Biochemist: What is the target, and which site are we looking at?

Structural biologist: It is a translation initiation factor IF-2 domain-containing protein from Pentapetalae, possibly just one domain of it. The site spans two helical stretches, several strands and adjoining loops. Every structure and outcome here is computed, and no binding has been measured.

Biochemist: The target sequence is: MTPQPLKIRADVEMKCFQFDGVLHIKEAMRKAEAVGNKDCPVKIKLVAPPAYVLNTQTLDKEQGISILHNAIAACREEIQRHKGNLTVKEEPRVVSEKEERLLAEEFKKLGQENDEVSGDEDSEEEEDTGMGELDLENSGHVITD

The starting minibinder, 88 residues long, is: SDDRYRFYEEIERENKEPLKELFRRLREMKEEYEEGGEFSEEEYKELRREMFRVAYELIKKRGDMSREEAYRLAYEMMFKMIQWVFLR

Predicted starting complex, target first:
């Protein structure tokens, strides 16, 4: 009788509003996944900006929780080097089959809605209207009040 | 809460045509990056400016809000769209 792997999940928010912030988030995600190994492979996926989920599977609950904590730390370290931030919304935890199914349904719904917007028909060219350079990122730090 | 996120989704869904070319160009940039590890900064800068402009117009049209609030929401909406394409 082979033990079934436990599924461990963590939920985080990640933001980086620098010019190439999306690339920094991508690198942070790669570094978080690099923390994983054959026994506890780590995956991180976008749920809906700014929300991301980290997952692993393991036969050892403590190992799985620990590796997700390490993955989060690696992710945070990388994004902080580029003036981003990571906030933990749900700490690493074992998720049940029922909870996983509910989350999968939510994730599927979000994916379908966004895919509809990204159609691929031919388009007209549009030019920059003089909004200015990415100075918006520099001034964007104080737009909200 | 995610009310602001649902607001952006509604705008995107209701305004597919204005956003279609922007998403196409984002997809091309993502593919270029995945293939070679980089993409044109000049093209990306131009695309971001256009995305912001379009987002701002759509948000102002829909909402009864101050100029400053619409500016902030447009910036966040632009970033959401980029993340959605690049990180999925």
């Amino acid at each position: 009788m082979t033990p079934q792997p436990l599924k461990i999940r963590a939920d985080v928010e990640m933001k980086c509003f620098q010019f190439d912030g999306v690339l920094h988030i991508k690198e942070a995600m790669r570094k978080a996944e690099a923390v994983g190994n054959k026994d506890c492979p780590v995956k991180i996926k976008l749920v809906a900006p700014p929300a991301y989920v980290l997952n692993t599977q393991t036969l050892d609950k403590e190992q799985g929780i620990s590796i997700l904590h390490n993955a989060i730390a690696a992710c945070r370290e990388e994004i902080q080097r580029h003036k981003g931030n990571l906030t933990v919304k749900e700490e690493p935890r074992v998720v049940s089959e029922k909870e996983e199914r509910l989350l999968a349904e939510e994730f599927k719904k979000l994916g379908q809605e966004n895919d509809e917007v990204s159609g691929d028909e031919d388009s007209e060219e549009e030019e920059d209207t003089g909004m200015g350079e990415l100075d918006l990122e520099n001034s964007g730090h104080v737009i909200t009040d | 809460s995610d009310d602001r996120y649902r607001f952006y989704e509604e705008i995107e869904r209701e305004n597919k045509e204005p956003l279609k070319e922007l998403f196409r160009r984002l997809r091309e940039m993502k593919e270029e990056y995945e293939e070679g590890g980089e993409f044109s900064e000049e093209e990306y800068k131009e695309l971001r400016r256009e995305m912001f402009r379009v987002a701002y117009e759509l948000i102002k049209k829909r909402g009864d809000m101050s100029r400053e609030e619409a500016y902030r929401l447009a910036y966040e909406m632009m970033f959401k769209m980029i993340q959605w394409v690049f990180l999925r």

What does R72E do in the binder's fourth helix?

Structural biologist: It ranks about the same, so the starting design remains the reference, our best so far. That design has no reliable placement on the target, and Glu72 finds no consistent partner.

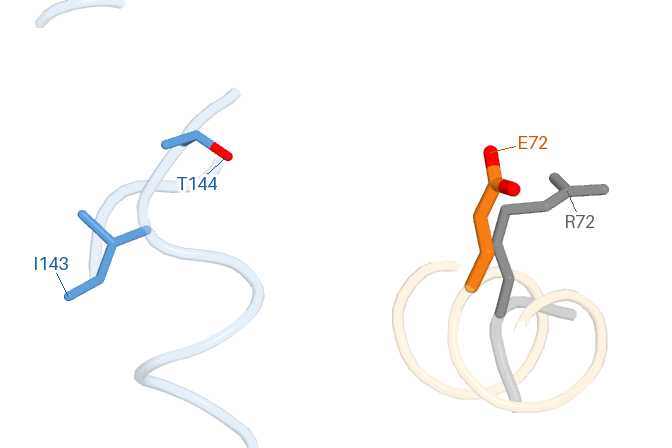
R72E is shown with the old side chain in gray, the new one in orange, and target Ile143 and Thr144 in blue. Each close-up shows one of several predicted models, with close polar atoms joined by dashes; the text goes by what most predictions agree on, which may be fewer bonds.

Biochemist: And K45N, in helix 3?

Structural biologist: Predicted binding is essentially unchanged. Docking is uncertain with or without this positive charge, and Lys45 stays.

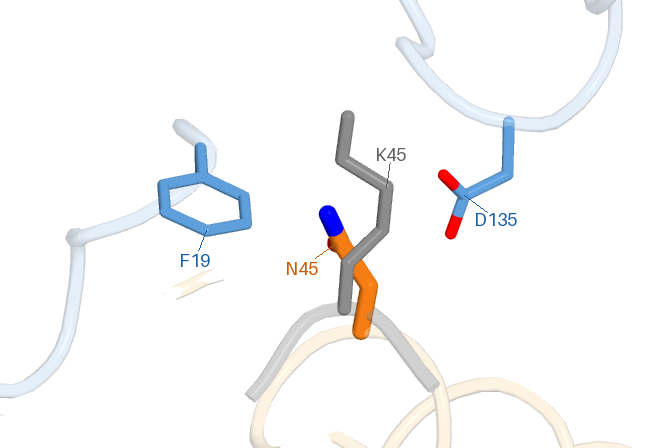
K45N appears near target Phe19 and Asp135, with the old binder superimposed on the new pose.

Biochemist: What about R53Y in the same helix?

Structural biologist: It ranks level with the reference and is dropped. Exchanging a charge for an aromatic ring leaves the placement unresolved.

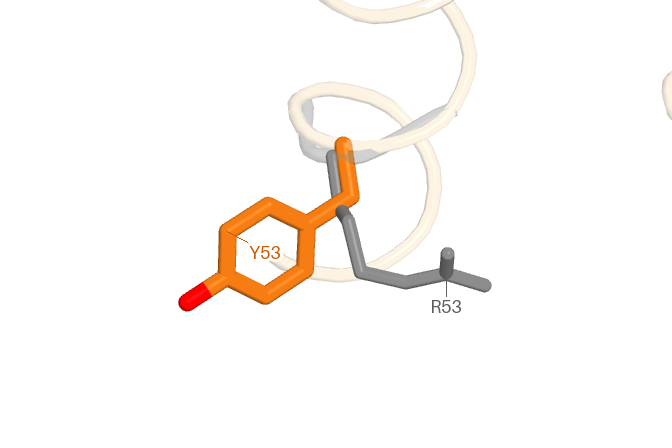
R53Y is shown with the old binder overlaid on the new pose and no target residue nearby.

Biochemist: How does K45R/Q83M fare, in helices 3 and 4?

Structural biologist: The pair underperforms in silico and is discarded. Neither design docks convincingly, so contacts cannot say why.

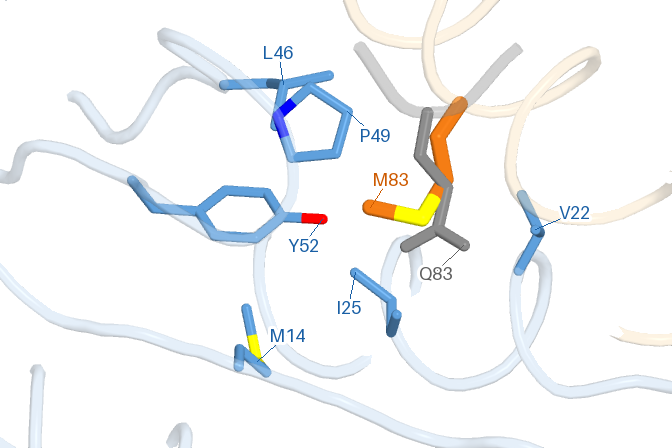
Q83M is shown among target Met14, Val22, Ile25, Leu46, Pro49 and Tyr52.

Biochemist: What does the charge reversal R27E do in helix 2?

Structural biologist: The ranking hardly moves. The binder still lacks a dependable pose, and Arg27 is retained.

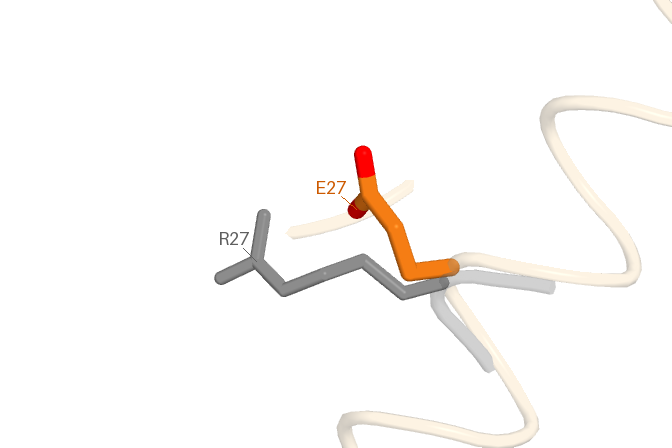
R27E appears without target neighbors, with the old binder superimposed on the new pose.

Biochemist: And F86V, in helix 4?

Structural biologist: Predicted binding is weaker, so Phe86 stays. Valine is smaller and less suited to helices, which may matter, but there is no trustworthy interface to inspect.

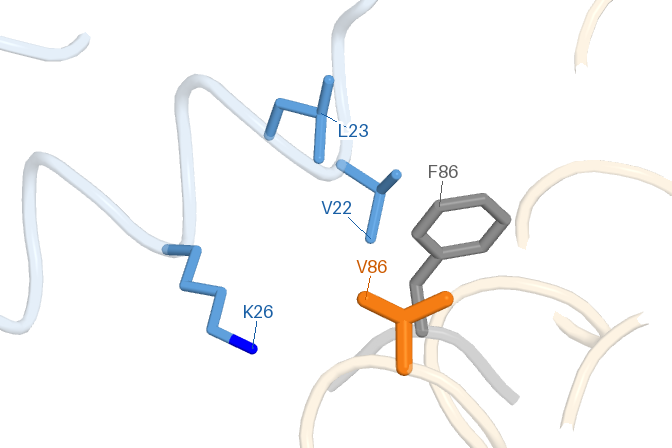
F86V is shown beside target Val22, Leu23 and Lys26.

Biochemist: What happens with K20R/E41R, in helices 2 and 3?

Structural biologist: It ranks far higher and becomes the reference. The binder now has a defined pose, with Arg41 lying against target Phe19 and forming a salt bridge to target Asp20, which glutamate would plausibly repel. Arg20 has no persistent contact, although this trial cannot separate the two replacements.

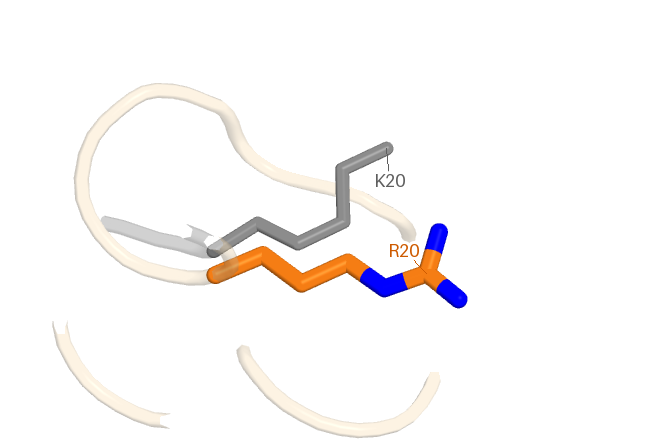
K20R is shown with the old binder overlaid on the new pose and no target residue in range.

Biochemist: How about Y8H/Y33V, in helices 1 and 2?

Structural biologist: Predicted binding is much weaker, and both tyrosines stay. In the reference, Tyr8 only grazes target Pro49, while Tyr33 rests against target Leu23 and Lys26. The variant no longer docks reliably. Losing the Tyr33 ring is a plausible cause, but either replacement could contribute.

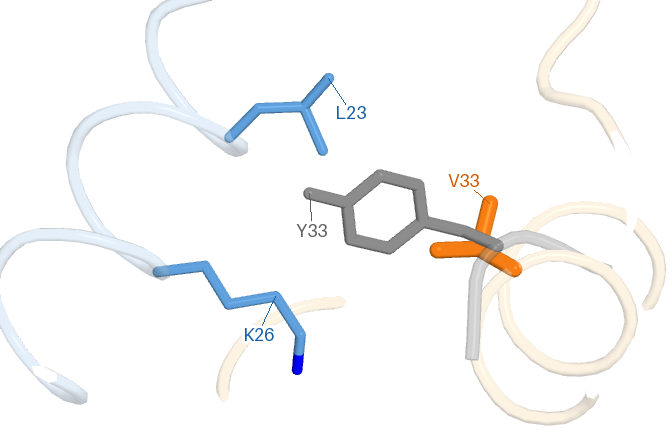
Y33V appears near target Leu23 and Lys26, with the variant superimposed on the earlier pose.

Biochemist: And F39Y/Y75F, in a loop and helix 4?

Structural biologist: This pair ranks lower and is set aside. The pose shifts, with Tyr39 keeping the contact with target Leu23 and adding a hydrogen bond to target Asp20. Lacking a hydroxyl, Phe75 loses the hydrogen bond to the target's Phe17 backbone, and trades target Leu134 for Leu136. The lost bond may outweigh the new one, though neither is tested alone.

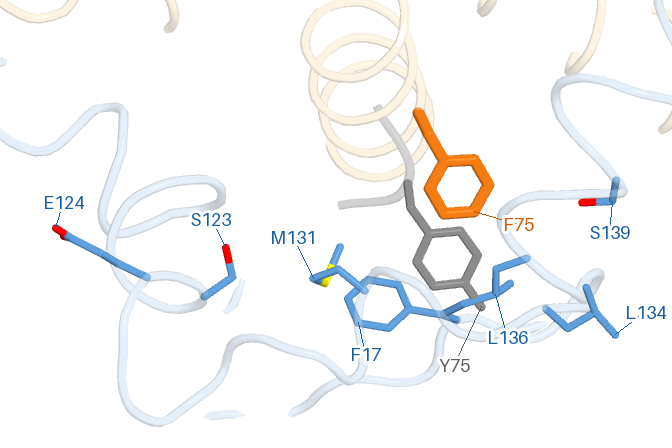
Y75F is shown with target residues including Phe17, Leu134 and Leu136.

Biochemist: What does E76L do in helix 4?

Structural biologist: It is predicted to destabilize the complex, so Glu76 stays. Both side chains touch target Phe17, but leucine loses target Ser123, suggesting that this spot suits a polar tip. As the binder moves, its Trp84 gains target Leu46 and its Gln83 leaves target Ile25.

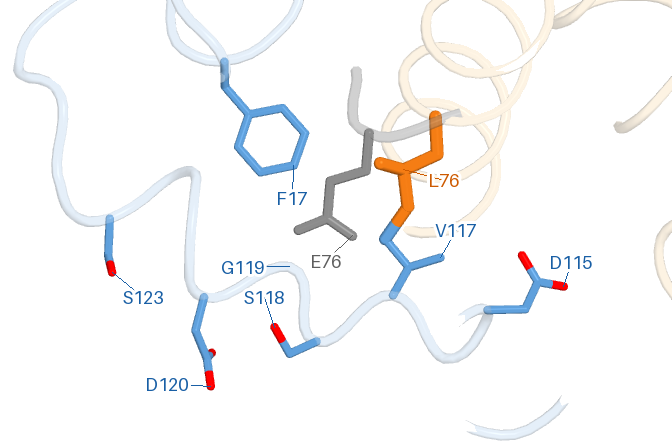
E76L is shown with target residues including Phe17, Asp120 and Ser123.

Biochemist: What about K45E/R88M, in helix 3 and at the C-terminus?

Structural biologist: It underperforms badly in silico, and the reference stands. Lys45 originally lies against target Phe19, and Arg88 against target Leu46; afterwards the pose is uncertain. An acid near target Asp20 could be unfavorable, but the two effects are entangled.

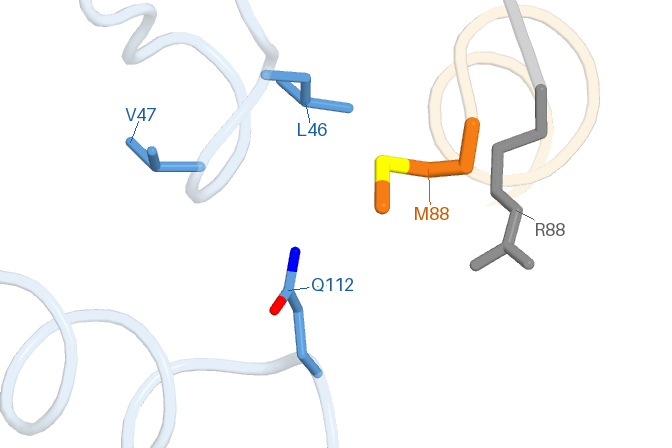
R88M is shown beside target Leu46, Val47 and Gln112.

Biochemist: And F23Y, in helix 2?

Structural biologist: Predicted binding is much stronger, making this the reference. Phe23 has no lasting target contact, whereas Tyr23 meets target Val117 and Ser118, perhaps because a hydroxyl suits that partly polar surface. In the shifted pose, binder Tyr5, Lys16 and Phe79 gain target Pro49, Val117 and Val22, respectively. Binder Glu34 loses its salt bridge to target Lys26, and binder Gln83 leaves target Ile25.

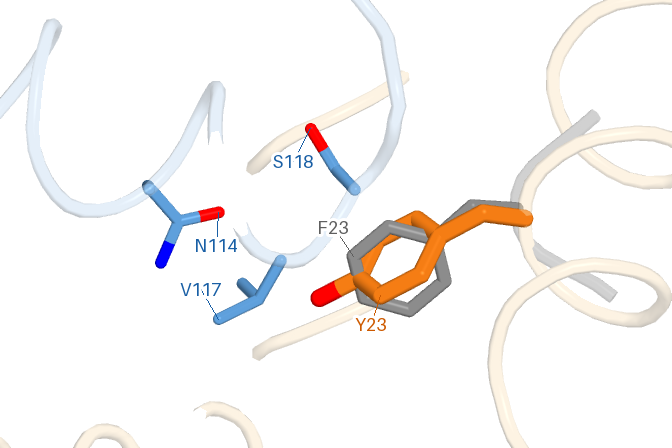
F23Y appears near target Asn114, Val117 and Ser118, with the old binder overlaid on the new pose.

Biochemist: How does L87H fare in helix 4?

Structural biologist: It ranks far lower and is dropped. Leu87 nestles among target Val22, Ile25, Lys26, Met29 and Tyr52. Histidine keeps these neighbors and adds hydrogen bonds to Tyr52 and the Val22 backbone, but burying a polar ring in this greasy pocket probably costs more than they repay. The pose also shifts, separating binder Phe79 from target Gly21 and Val22, and binder Trp84 from target Ala48.

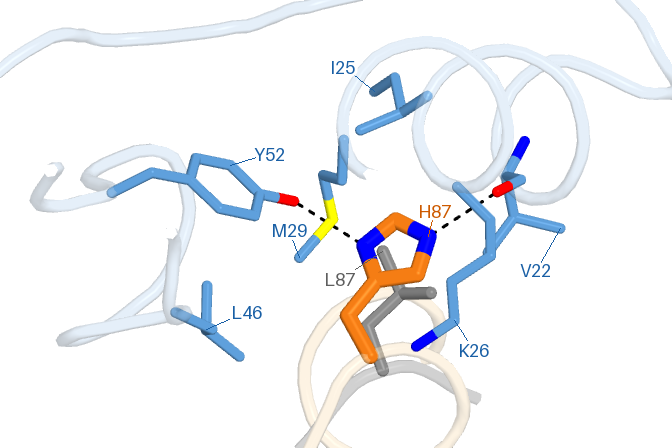
L87H is shown among target Val22, Ile25, Lys26, Met29, Leu46 and Tyr52.

Biochemist: What about R27N, back in helix 2?

Structural biologist: Predicted binding weakens, so Arg27 remains. Arginine lies against target Ser118 and hydrogen-bonds to its backbone and side chain. Asparagine, presumably too short, holds no steady contact. In the altered pose, binder Trp84 and Arg88 also lose hydrogen bonds to target Asn114 and the Leu46 backbone.

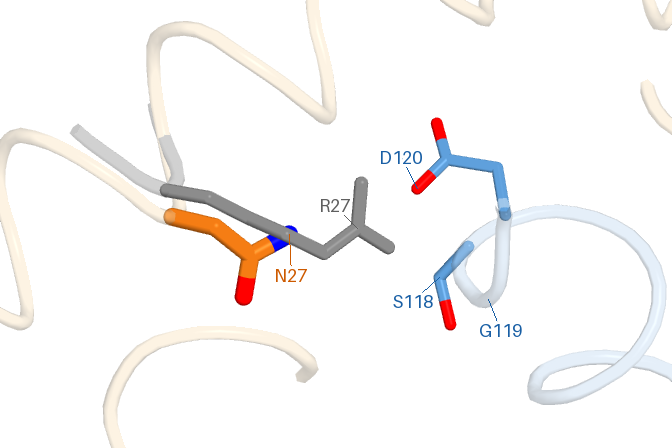
R27N is shown beside target Ser118, Gly119 and Asp120.

Biochemist: And R13K, in helix 1?

Structural biologist: The two perform about equally in silico, and Arg13 stays. Arginine just brushes target Val117, and lysine target Glu113, consistent with a peripheral position.

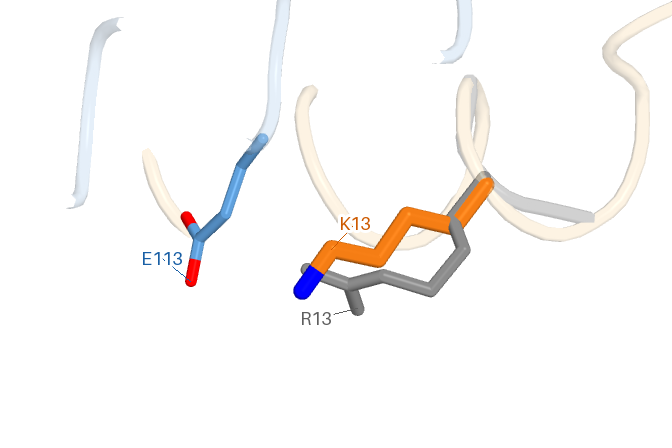
R13K appears near target Glu113, with the old binder superimposed on the new pose.

Biochemist: What does R41M do in helix 3?

Structural biologist: It is predicted to destabilize the complex greatly and is discarded. Methionine merely skims target Leu23, giving up arginine's salt bridge to target Asp20 and its packing against Phe19. Binder Tyr44 loses that ring too, and new contacts with target Lys26 apparently cannot compensate. This single replacement supports Arg41 as an anchor.

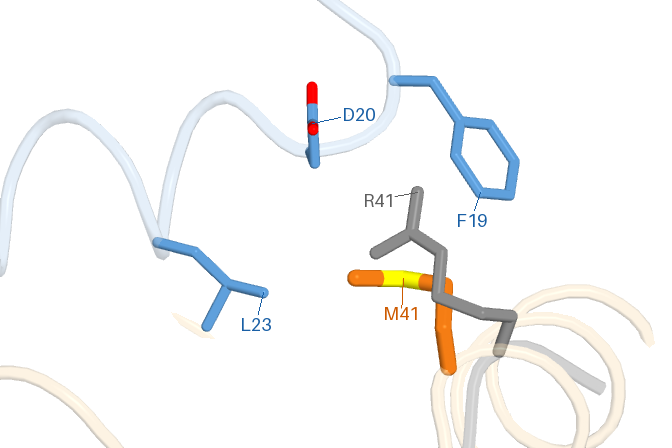
R41M is shown with target Phe19, Asp20 and Leu23.

Biochemist: How about E12Q/Q83W, in helices 1 and 4?

Structural biologist: The pair ranks much lower, so neither is kept. Position 12 trades packing against target Val117 for a hydrogen bond to target Asn114. Gln83 touches target Pro49 and hydrogen-bonds to target Tyr52, whereas tryptophan spreads over target Lys15, Phe17, Val22, Ile25 and Pro50. Binder Phe39 and Tyr75 lose target Leu23 and Phe17, respectively. The bulky ring may displace the binder, though its effect is not isolated.

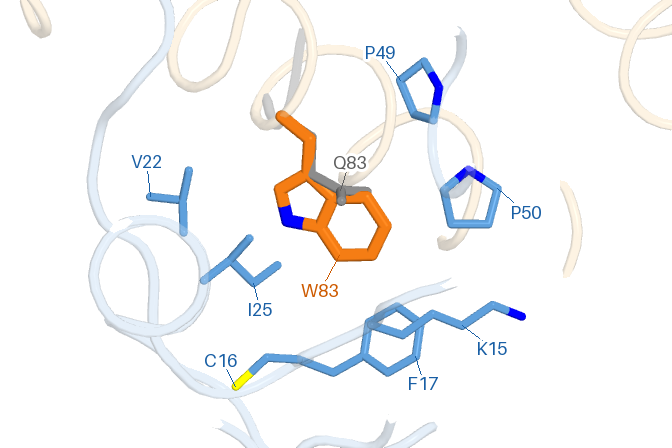
Q83W appears with target residues including Phe17, Val22 and Pro50, with the old binder overlaid on the new pose.

Biochemist: And K80Y, in helix 4?

Structural biologist: It outperforms the reference in silico and takes its place. Both side chains meet target Pro49, but an aromatic face may fit proline's ring better. The pose adjusts: binder Arg20 reaches target Ser118 and Gly119, and binder Tyr23 hydrogen-bonds to target Asn114. In exchange, binder Tyr5 leaves target Pro49, and binder Trp84 and Arg88 lose hydrogen bonds.

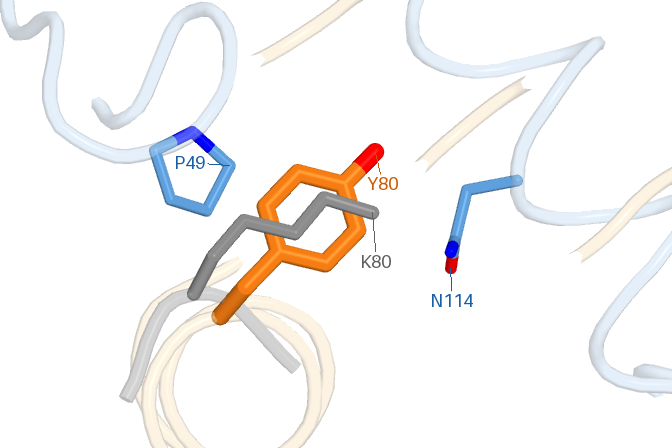
K80Y is shown with target Pro49 and Asn114.

Biochemist: What happens next door, with F79R?

Structural biologist: Predicted binding is far weaker, and Phe79 stays. Either residue contacts target Phe17, but arginine probably brings charge into a spot better suited to a nonpolar ring. The binder shifts, its Tyr5 leaving target Ala48 and its Glu12 and Lys16 leaving target Val117, despite new contacts from its Phe86.

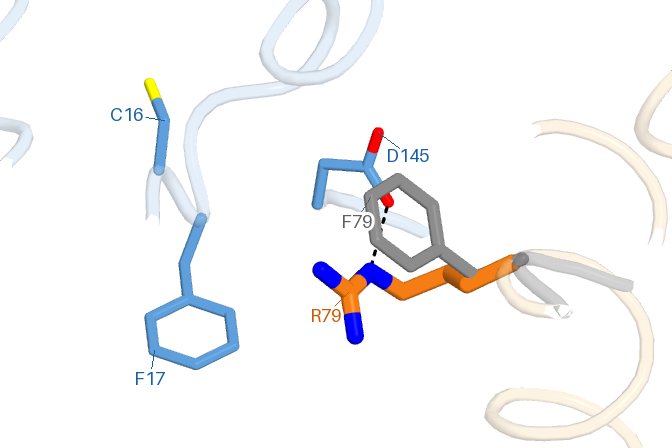
F79R appears near target Cys16, Phe17 and Asp145, with the old binder superimposed on the new pose.

Biochemist: Which design is best overall?

Structural biologist: The one carrying K20R/F23Y/E41R/K80Y, which ranks far above the start and has a confidently predicted interface. Its sequence is: SDDRYRFYEEIERENKEPLRELYRRLREMKEEYEEGGEFSREEYKELRREMFRVAYELIKKRGDMSREEAYRLAYEMMFYMIQWVFLR

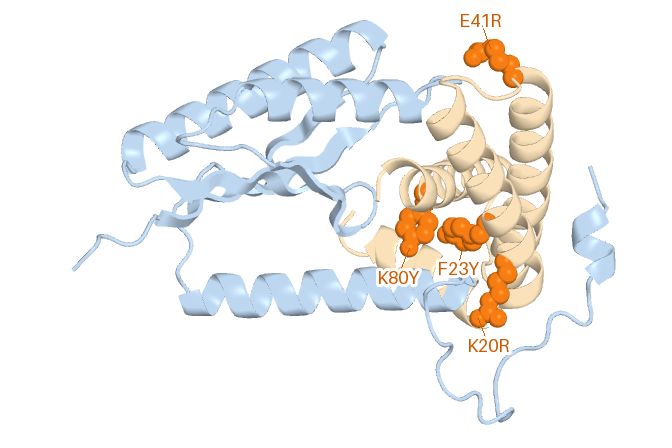
The final complex shows the target in pale blue and the binder in pale orange, with side chains that differ from the start as orange spheres.

Biochemist: So what does this target want from a binder?

Structural biologist: The predictions favor a largely nonpolar face on helix 4, with Leu87 in the pocket around target Val22 and Ile25, Phe79 against target Phe17, and Tyr80 and Trp84 against target Pro49. Around it, they favor long, positive side chains, Arg41 at target Phe19 and Asp20 and Arg27 at target Ser118, plus a polar aromatic, Tyr23, near target Asn114. Paired trials suggest, less firmly, keeping binder Tyr33 for packing and Tyr75 and Gln83 for hydrogen bonds.

They disfavor histidine at binder position 87, arginine at 79, leucine at 76, and shorter, neutral residues at 27 or 41. Extra contacts at one position do not ensure stronger predicted binding when the rest of the interface shifts.